# Designing a minibinder against a Clonostachys chromo domain protein

How does a small protein grip a surface where hydrophobic side chains lie scattered among charges of both signs? Our target, a chromo domain-containing protein from Clonostachys, poses this problem. One part of the site is helical, with leucine, alanine, valine and isoleucine set between acidic residues and a lysine. Another is rich in arginine. Covering nonpolar surface generally pays, but stripping water from a charge is costly unless the binder supplies a partner for it.

The target sequence is: MSSMGSTSAHVDTPVTSRCPSSPPQRPRREFTAILGHRWEKCEFQIHIKWVGVDPTWVRERSLHRDSKAALLHYWQSLPNGRPMNPDDDEVFEVFRFRDDKAGKRGKKRLLLTEWVGYDEKEMTWEPEEEMMKAVPELVDLFWAEKAVIKAKNDFY

The starting minibinder, 65 residues long, is: SNYSAGEVLYRLAKGLDTKTEEELVQFLMDNGLTEEDARAVVAVVARIPEVVLDQFRPYEDKINQ

Computed backbone of the complex, before any changes:
């Protein structure tokens, strides 16, 4: 899969609580249906029918983060599955990295790459060097998380 | 501390606006990092957009479905 992705253009809106002075649990936002999709601003956006509020368009990345199973089920319900990027069918958006391993002889490290809108079985091993050019913040976050995991393991 | 690694990173990110670098470094050291690694992690998290860091938000704060 192509390594071109965007990580800086999306902000999912957190629900601001109006509850009293004690720290309230933030209400979970529920939806009943996915109404459709569109290609806008170099990404798929998903039309969500919410409980109790008017439908809105959300970024595919946000739905992948929050309700991956529903997103994947929606794509699988279409006759030809998830469409390719209509601007460039070789371009895919990186969601996150799940693991790393030594590269082939003399090559740089590989990162196990999860793609927005695709199942975990579609993950691919991508060269870290290329991912660092495409989505440096995601690569840095992966290593930061690894450092915390290692510290907790080594402590005991 | 009994936080998961993702939870540690999320709490660090939420502290960027209200805590000093030294307080954040100490938080990470309390979670097992060396000072050197803690400073590196703080520097990384400070550069990352909040929308990316939301992947570590505790489950009860996420959209249900």
């Amino acid at each position: 899969m192509s390594s071109m992705g965007s990580t800086s253009a999306h902000v999912d809106t957190p629900v601001t609580s109006r509850c009293p002075s004690s720290p309230p649990q933030r209400p979970r936002r529920e939806f009943t249906a996915i109404l459709g999709h569109r290609w806008e601003k170099c990404e798929f956006q998903i039309h969500i029918k919410w409980v109790g509020v008017d439908p809105t368009w959300v970024r595919e990345r946000s739905l992948h983060r929050d309700s991956k199973a529903a997103l994947l089920h929606y794509w699988q319900s279409l006759p030809n599955g998830r469409p390719m990027n209509p601007d460039d069918d070789e371009v895919f958006e990186v969601f996150r990295f799940r693991d790393d391993k030594a590269g082939k002889r003399g090559k740089k490290r590989l990162l196990l790459t999860e793609w927005v809108g695709y199942d975990e079985k579609e993950m691919t091993w991508e060269p870290e060097e290329e991912m660092m050019k495409a989505v440096p913040e995601l690569v840095d976050l992966f290593w930061a998380e690894k450092a915390v995991i290692k510290a907790k393991n080594d402590f005991y | 501390s009994n936080y998961s690694a993702g939870e540690v990173l999320y709490r660090l990110a939420k502290g960027l606006d209200t805590k000093t670098e030294e307080e954040l470094v100490q938080f990470l050291m309390d979670n097992g990092l060396t000072e050197e690694d803690a400073r590196a992690v703080v520097a990384v998290v400070a550069r990352i957009p909040e929308v990316v860091l939301d992947q570590f938000r505790p489950y009860e704060d996420k959209i249900n479905q």

A structure prediction model, and no laboratory test, is the source of every structure and every effect on binding described here.

At the start, A5, V8 and L9 in the binder's helix 1 gather around target V148. Binder helix 3 runs past target A144, D140 and L141, then reaches target R65 and R96. Each step mutates the reference, meaning the best design so far, and is judged against it. Mutations always refer to the binder.

## The two ends of the binder and the body between them

Step 1. For Y3E+V8I+D61E, predicted binding to the target is higher. In helix 1, I8 keeps the contact that valine makes with target V148 and also reaches target K152. Loop position 3 retains its hydrogen bond to K152, which uses the backbone, and binder S1 adds another. Loop position 61 merely trades a glancing contact with target R26 for one with target D66. Binder L9 leaves target A144, and binder Y59 loses its hydrogen bond to target R28. The extra packing of isoleucine is a plausible cause of the gain, though no mutation is tested alone. All three enter the reference.

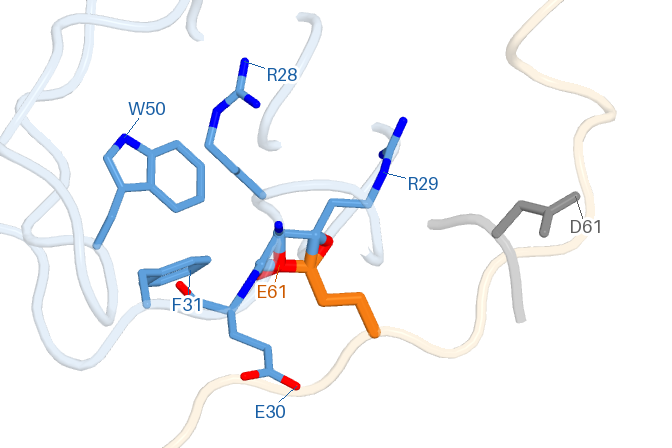
D61E is shown near target R28, R29, E30, F31 and W50, with the old binder laid onto the new pose, the old side chain gray, the new one orange and target residues blue. Only one of the repeated predictions is pictured each time, with dashes for its possible hydrogen bonds; the text follows the consensus of the predictions, so the two can differ.

Step 2. Carrying F56Y+R57Q+Y59F, the binder is predicted to bind like the reference. In helix 3, Y56 still lies against target L141 and E145 and adds a hydrogen bond to E145. In the following loop, Q57 escapes the like charge of target R65 but gives up a salt bridge to target D66, while F59 loses the hydrogen bond to that residue's backbone. The binder shifts, and its K62 takes over both the attraction to D66 and the closeness to R65. Gains and losses seem to cancel, and the reference stays.

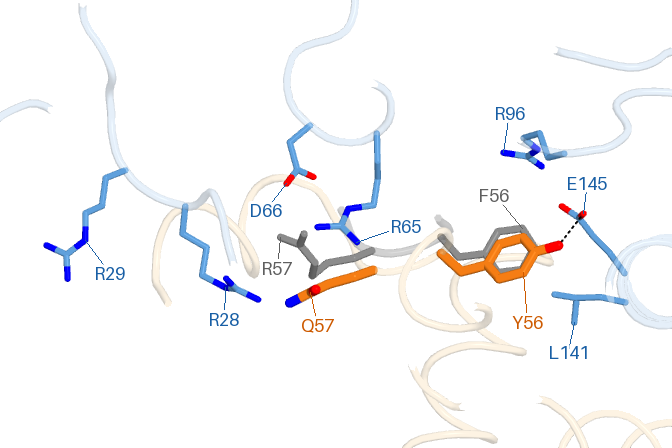
F56Y+R57Q is shown with target R28, R29, R65, D66, R96, L141 and E145.

Step 3. In the D30R variant, the binder's modelled hold on the target is weaker. Neither side chain at this helix 2 position makes a lasting target contact, so direct contacts do not explain the result. The pose moves, bringing some new packing but breaking the salt bridge from binder D54 to target R65 and the contact of binder L33 with target V148. The charge reversal may act indirectly, and it is dropped.

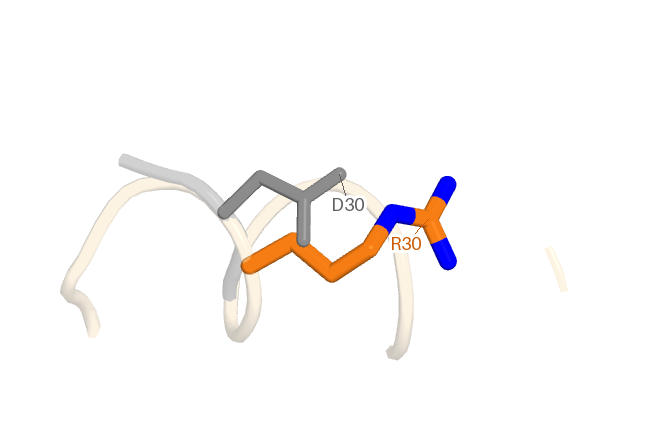
D30R is shown, with no target residue close enough to be drawn.

Step 4. Comparing G32W+Q55E+F56I with the reference gives the reference a large advantage in predicted binding. Beforehand, loop residue G32 grazes target A151 and F155, Q55 hydrogen-bonds to target R96, and F56 covers target L141 and E145. The variant cannot be placed reliably, so there are no new contacts to read. Losing glycine may strain the loop, or losing the ring may leave a gap beneath helix 3, but the causes cannot be separated.

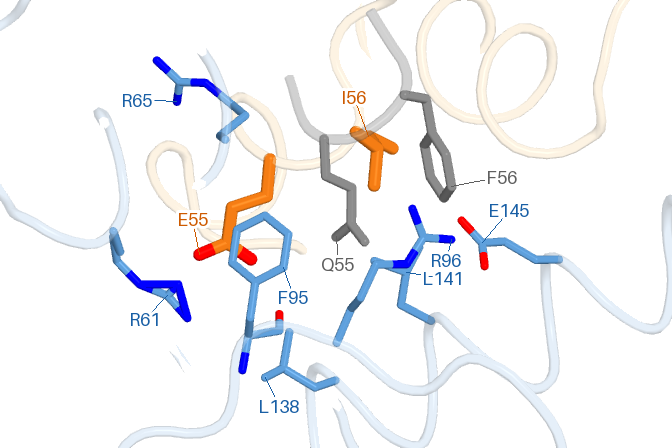
Q55E+F56I is shown with target R61, R65, F95, R96, L138, L141 and E145.

## Helix 1 and the patch around target V148

Step 5. Frankly, the A5E mutant looks like a large step backward in the prediction. In the reference, the methyl group of A5 rests on target V148 and I149. With glutamate there, no dependable binding arrangement emerges. A longer, charged side chain probably crowds this nonpolar patch and has to shed water to approach it.

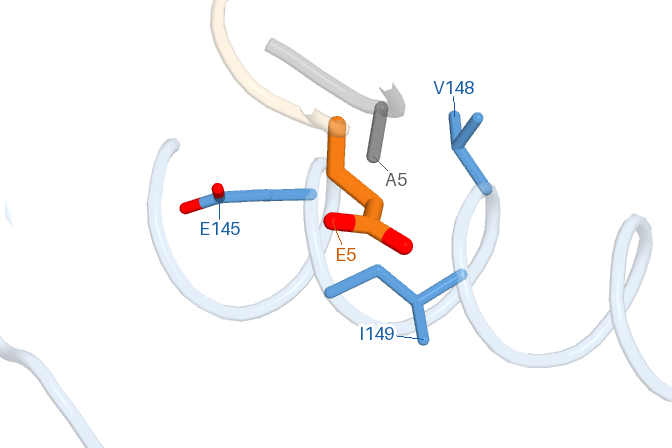
A5E is shown with target E145, V148 and I149, the variant laid onto the earlier design's pose.

Step 6. For A5N, computed binding is far lower. Alanine's fit against target V148 and I149 again gives way to an uncertain placement. Asparagine is neutral, so charge alone cannot account for both results. The two replacements are each larger and more polar than alanine, which suggests that size, polarity or both matter here. A5 stays.

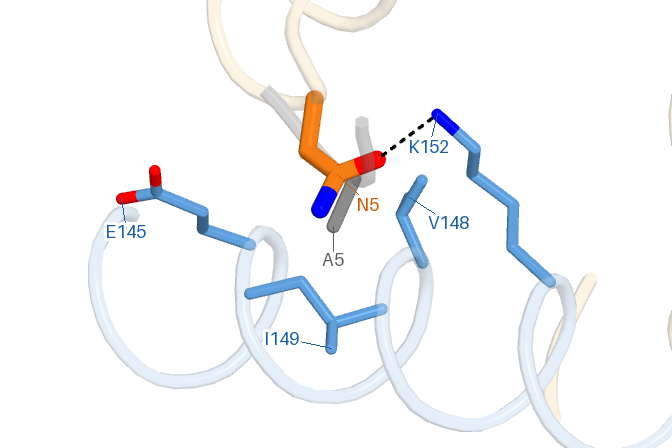
A5N is shown with target E145, V148, I149 and K152.

## Helix 3 and its charged neighbors

Step 7. Carrying R47Q, the binder is expected to bind far worse than the reference. R47, in helix 3, forms a salt bridge with target D140, and with glutamine the model finds no convincing complex. An amide can donate hydrogen bonds but has neither the charge nor the reach of arginine. We can infer that this ion pair helps hold the helix in place.

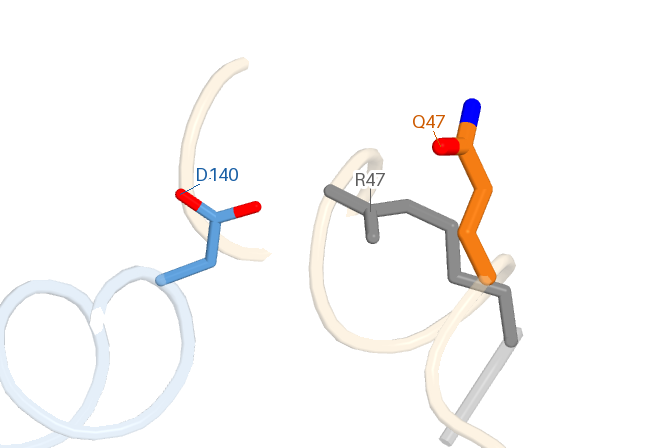
R47Q is shown with target D140.

Step 8. In the E3M+D54E+N64Q variant, the predicted grip is weaker. M3 preserves the backbone hydrogen bond to target K152. In helix 3, D54 lies against target R65 and forms a salt bridge with it, whereas E54 only skims it. In the tail, Q64 loses faint contacts with target E30 and F31. The binder also shifts, losing hydrogen bonds from S1 to target K152 and from Q55 to target R96. These polar losses may explain the decline, but no single mutation can be blamed.

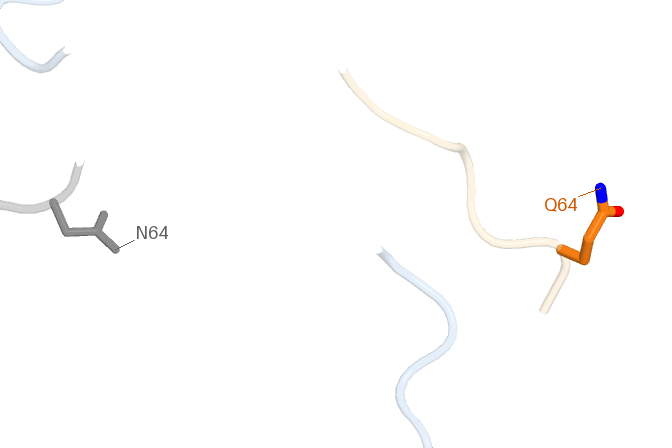
N64Q is shown with the old binder laid onto the new pose and no target residue near enough to draw.

Step 9. Between R47K and the reference, predicted binding favors the reference. Lysine keeps the positive charge yet hardly reaches target D140, and the salt bridge disappears. Binder L53 also leaves target L141. The penalty is smaller than with glutamine, which suggests that charge supplies part of the benefit and that arginine's longer reach and broad guanidinium group supply more.

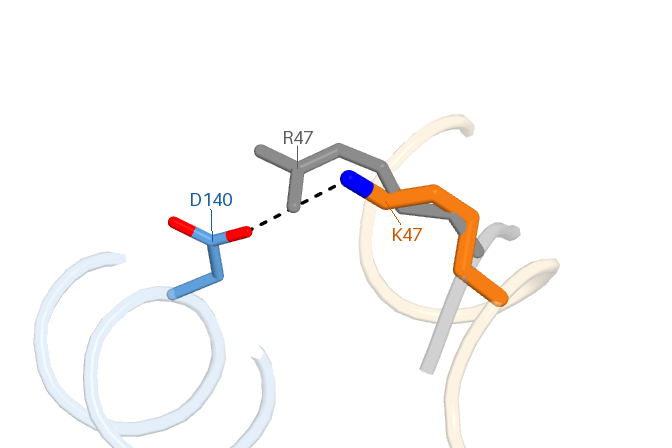
R47K is shown with target D140.

Step 10. As modelled, the S1A+I8R+Q55R mutant looks like a serious setback. In the reference, the S1 backbone bonds to target K152, I8 lies on target V148 and K152, and Q55 bonds to target R96. The variant has no trustworthy pose. Each new arginine would face a positive target residue, so repulsion is a reasonable guess, though the combined change cannot establish it.

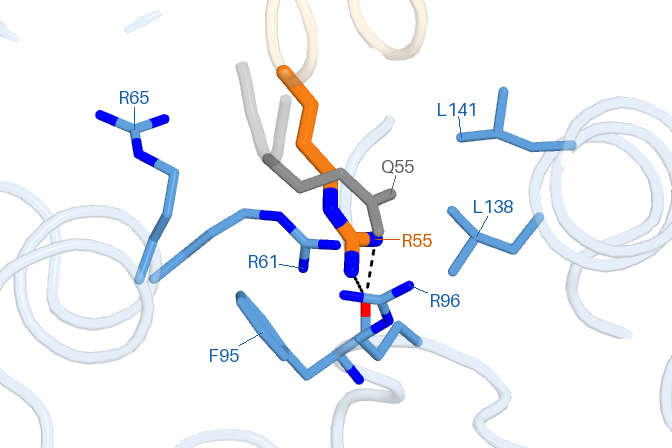
Q55R is shown with target R61, R65, F95, R96, L138 and L141.

Step 11. For V44S, predicted binding holds steady. Valine in helix 3 touches target D140, while the smaller serine makes no persistent contact. The binder resettles so that I48 meets target D140 and P49 meets target E137, at the cost of other contacts, including the salt bridge from R57 to target D66. Neighbors appear able to compensate for the missing valine. With no gain, the reference keeps V44.

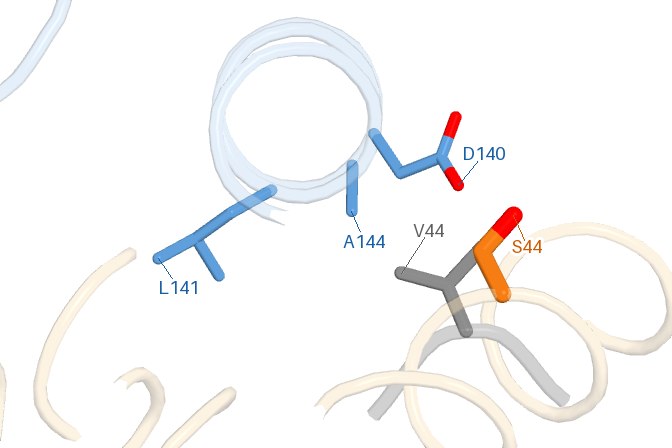
V44S is shown with target D140, L141 and A144.

Step 12. Carrying N31L+R47L+Q55D, the binder is computed to bind far worse than the reference. N31 in helix 2 only brushes target A151 and K152, but R47 pairs with target D140 and Q55 bonds to target R96. After mutation, the binder's position is unresolved. Leucine cannot form the salt bridge, so the result agrees with the other replacements of R47, although the accompanying mutations may contribute.

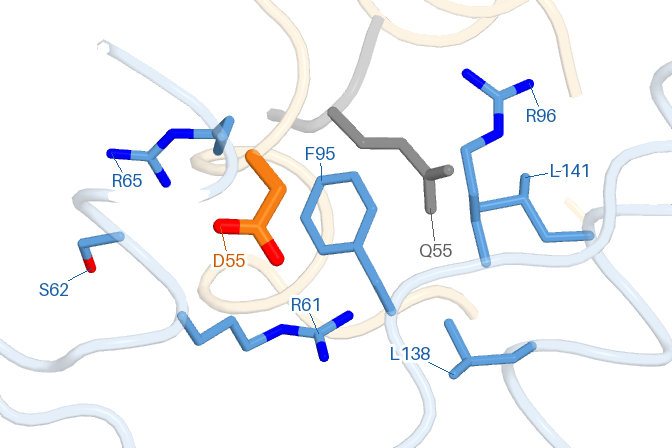
Q55D is shown near target R61, R65, F95 and R96, the variant laid onto the earlier design's pose.

Step 13. In the I48H variant, the binder's predicted hold is much stronger. Isoleucine at this helix 3 position contacts target E137 and L141, and histidine retains only E137. Around it, binder V44 gains target A144, V51 gains target E137, and Q55 replaces L53 against target L141. Hydrogen bonds from S1 to target K152 and from Q55 to target R96 are lost. A polar ring able to donate hydrogen bonds may suit this acidic edge better than a hydrocarbon does, though the contacts do not fully explain so large a gain. I48H joins the reference.

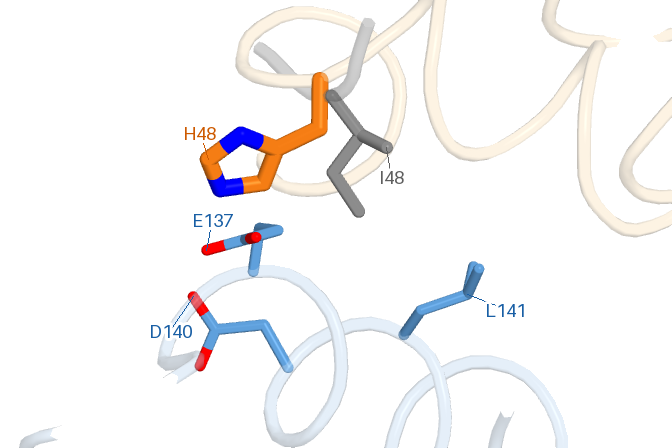
I48H is shown with target E137, D140 and L141.

Step 14. D54E against the new reference is a tie in predicted binding. Aspartate now bridges target R61 and R65. In a shifted pose, glutamate keeps the R65 salt bridge and adds a backbone hydrogen bond to that residue, but loses R61. Either acid seems adequate here, and D54 stays. The same mutation is part of the weaker variant in step 8, where both its companions and the reference differ.

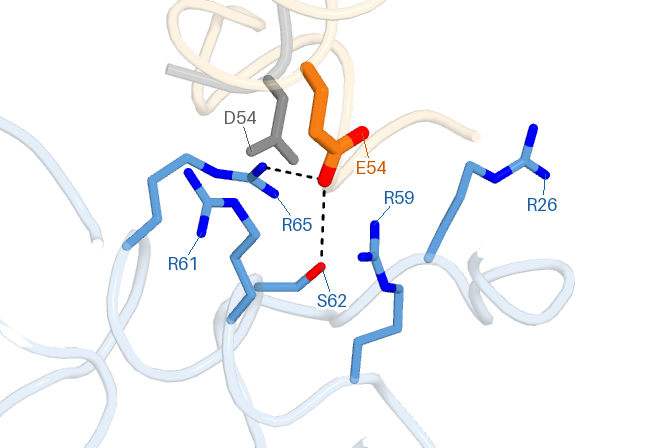
D54E is shown with target R26, R59, R61, S62 and R65.

## The rim of the interface and the binder's tail

Step 15. The E61D mutant looks like a wash in the model. Neither acid at this loop position stays in contact with the target, and E61 is retained. Because this reverses one mutation from step 1, it hints that the earlier gain comes from position 3, position 8 or both.

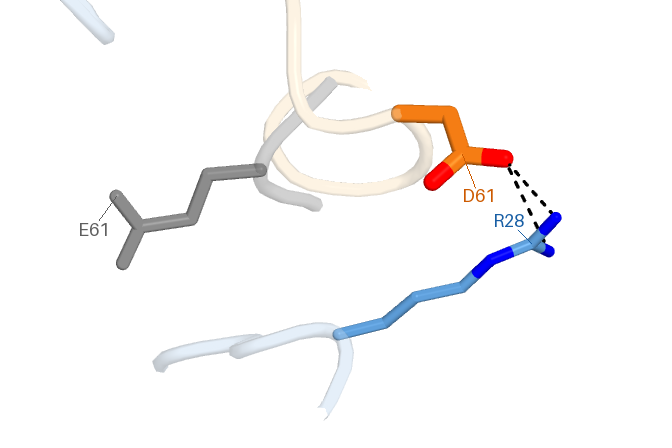
E61D is shown with target R28, the old binder laid onto the new pose.

Step 16. For N31L+P49R, computed binding is higher. L31 in helix 2 still grazes target A151 but no longer K152, and position 49 in helix 3 has no stable target contact before or after. The pose changes, however: binder A5 gains target E145, L9 gains target A144, and H48 gains target D140, while I8, L9 and Q55 lose some packing. Replacing proline restores a backbone hydrogen-bond donor and may let helix 3 settle differently, but the leucine could matter too. Both mutations are carried forward.

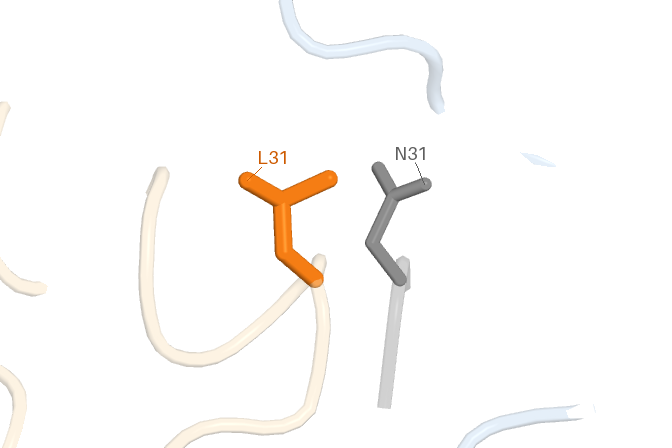
N31L is shown, with no target residue close enough to be drawn.

Step 17. Carrying G32Y+V51Q, the binder is expected to bind about as well as the reference. Where loop residue G32 only skirts target A151, tyrosine rests on target F155. In helix 3, Q51 keeps valine's contact with target E137. Binder I63 gains backbone hydrogen bonds to target D66 and S67, but Q55 loses its bonds to target R61 and the backbone of target F95. The exchange appears even, and neither mutation is kept.

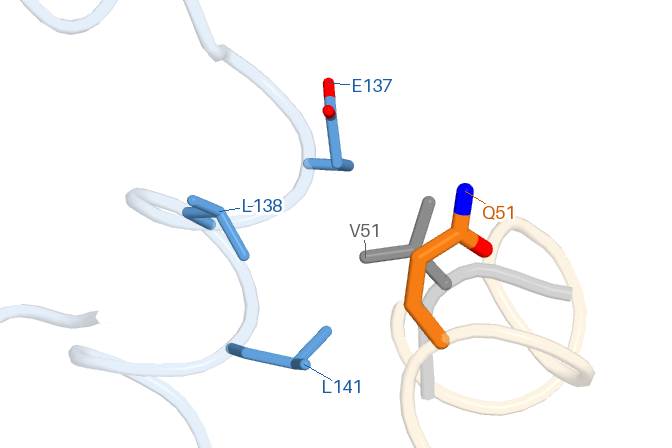
V51Q is shown with target E137, L138 and L141.

Step 18. In the E3Q+D30P+E61N variant, the modelled hold is essentially unchanged. Q3 maintains the backbone bond to target K152, and position 30, previously out of contact, just reaches target F155. Unlike E61, N61 engages the target, hydrogen-bonding to its R29, D66 and S67 and leaning on its W50. Meanwhile the pose shifts and binder I8 leaves target V148. The new bonds may only repay the cost of displacing water and ordering a loop. The reference stands.

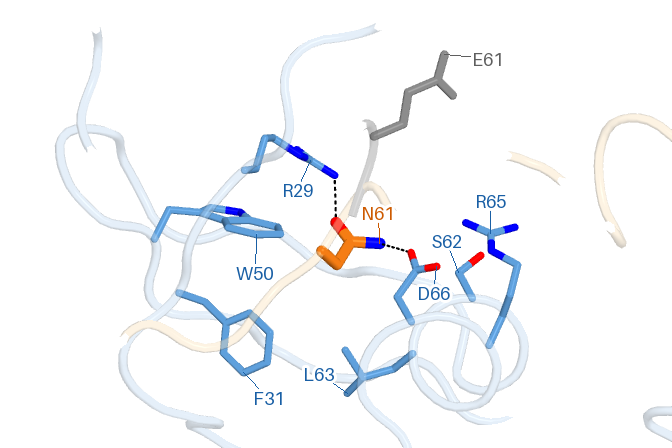
E61N is shown near target R29, F31, W50, R65 and D66, the old binder laid onto the new pose.

Step 19. V51K+K62W and the reference come out level in predicted binding. K51 keeps the contact with target E137 and extends to target L138, but brings its charge near target R61. In the tail, position 62 moves from target D66 to target V58. As the binder shifts, H48 loses target L141. Added packing and possible repulsion may offset each other, and the mutations are not adopted.

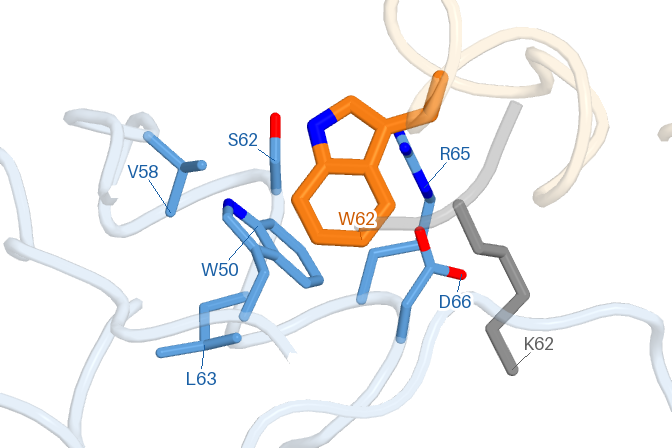
K62W is shown near target W50, V58, R65 and D66, the old binder laid onto the new pose.

## The interface as a whole

The best design is the one from step 16, which carries Y3E+V8I+N31L+I48H+P49R+D61E. It is predicted to bind far better than the starting design, and its interface is modelled with confidence.

Its sequence is: SNESAGEILYRLAKGLDTKTEEELVQFLMDLGLTEEDARAVVAVVARHREVVLDQFRPYEEKINQ

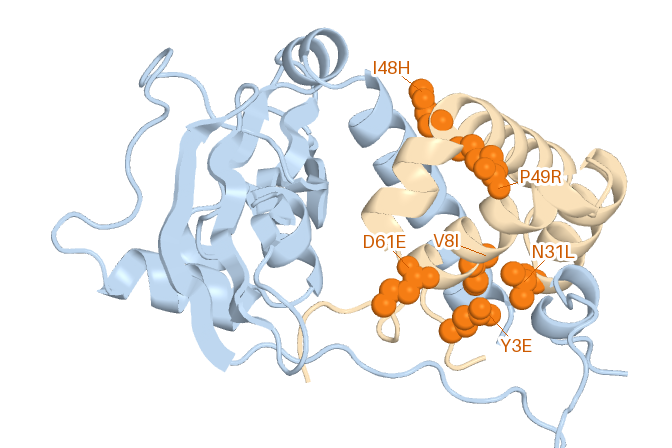
The whole final complex is shown with the target pale blue, the binder pale orange and the side chains that differ from the start as orange spheres.

The predictions favor a binder that covers the target's helical stretch with closely fitting nonpolar side chains. Binder position 5 prefers a small one, alanine, against target V148 and I149. Binder I8, L9, L33, V41, V52 and F56 extend the cover along target L141 to A151, although their individual contributions are not isolated.

At the target's acidic edge, the predictions favor arginine at binder position 47 for its salt bridge to target D140. They also favor histidine at position 48, which in the final complex lies against target E137, D140 and L141 and hydrogen-bonds to D140. Toward the target's arginines, either acid at binder position 54 can pair with target R65, while binder Q55 bonds to target R61 and the backbone of target F95. Binder L31 and R49 are favored as a pair, apparently through their effect on the pose.

The changes to avoid are a larger polar residue at binder position 5, replacement of R47 even by lysine, and arginine at position 30. New positive charges facing target K152 or R96 also deserve caution, though that evidence comes from combined mutations. Extra contacts from the binder's rim and tail do not by themselves promise stronger predicted binding.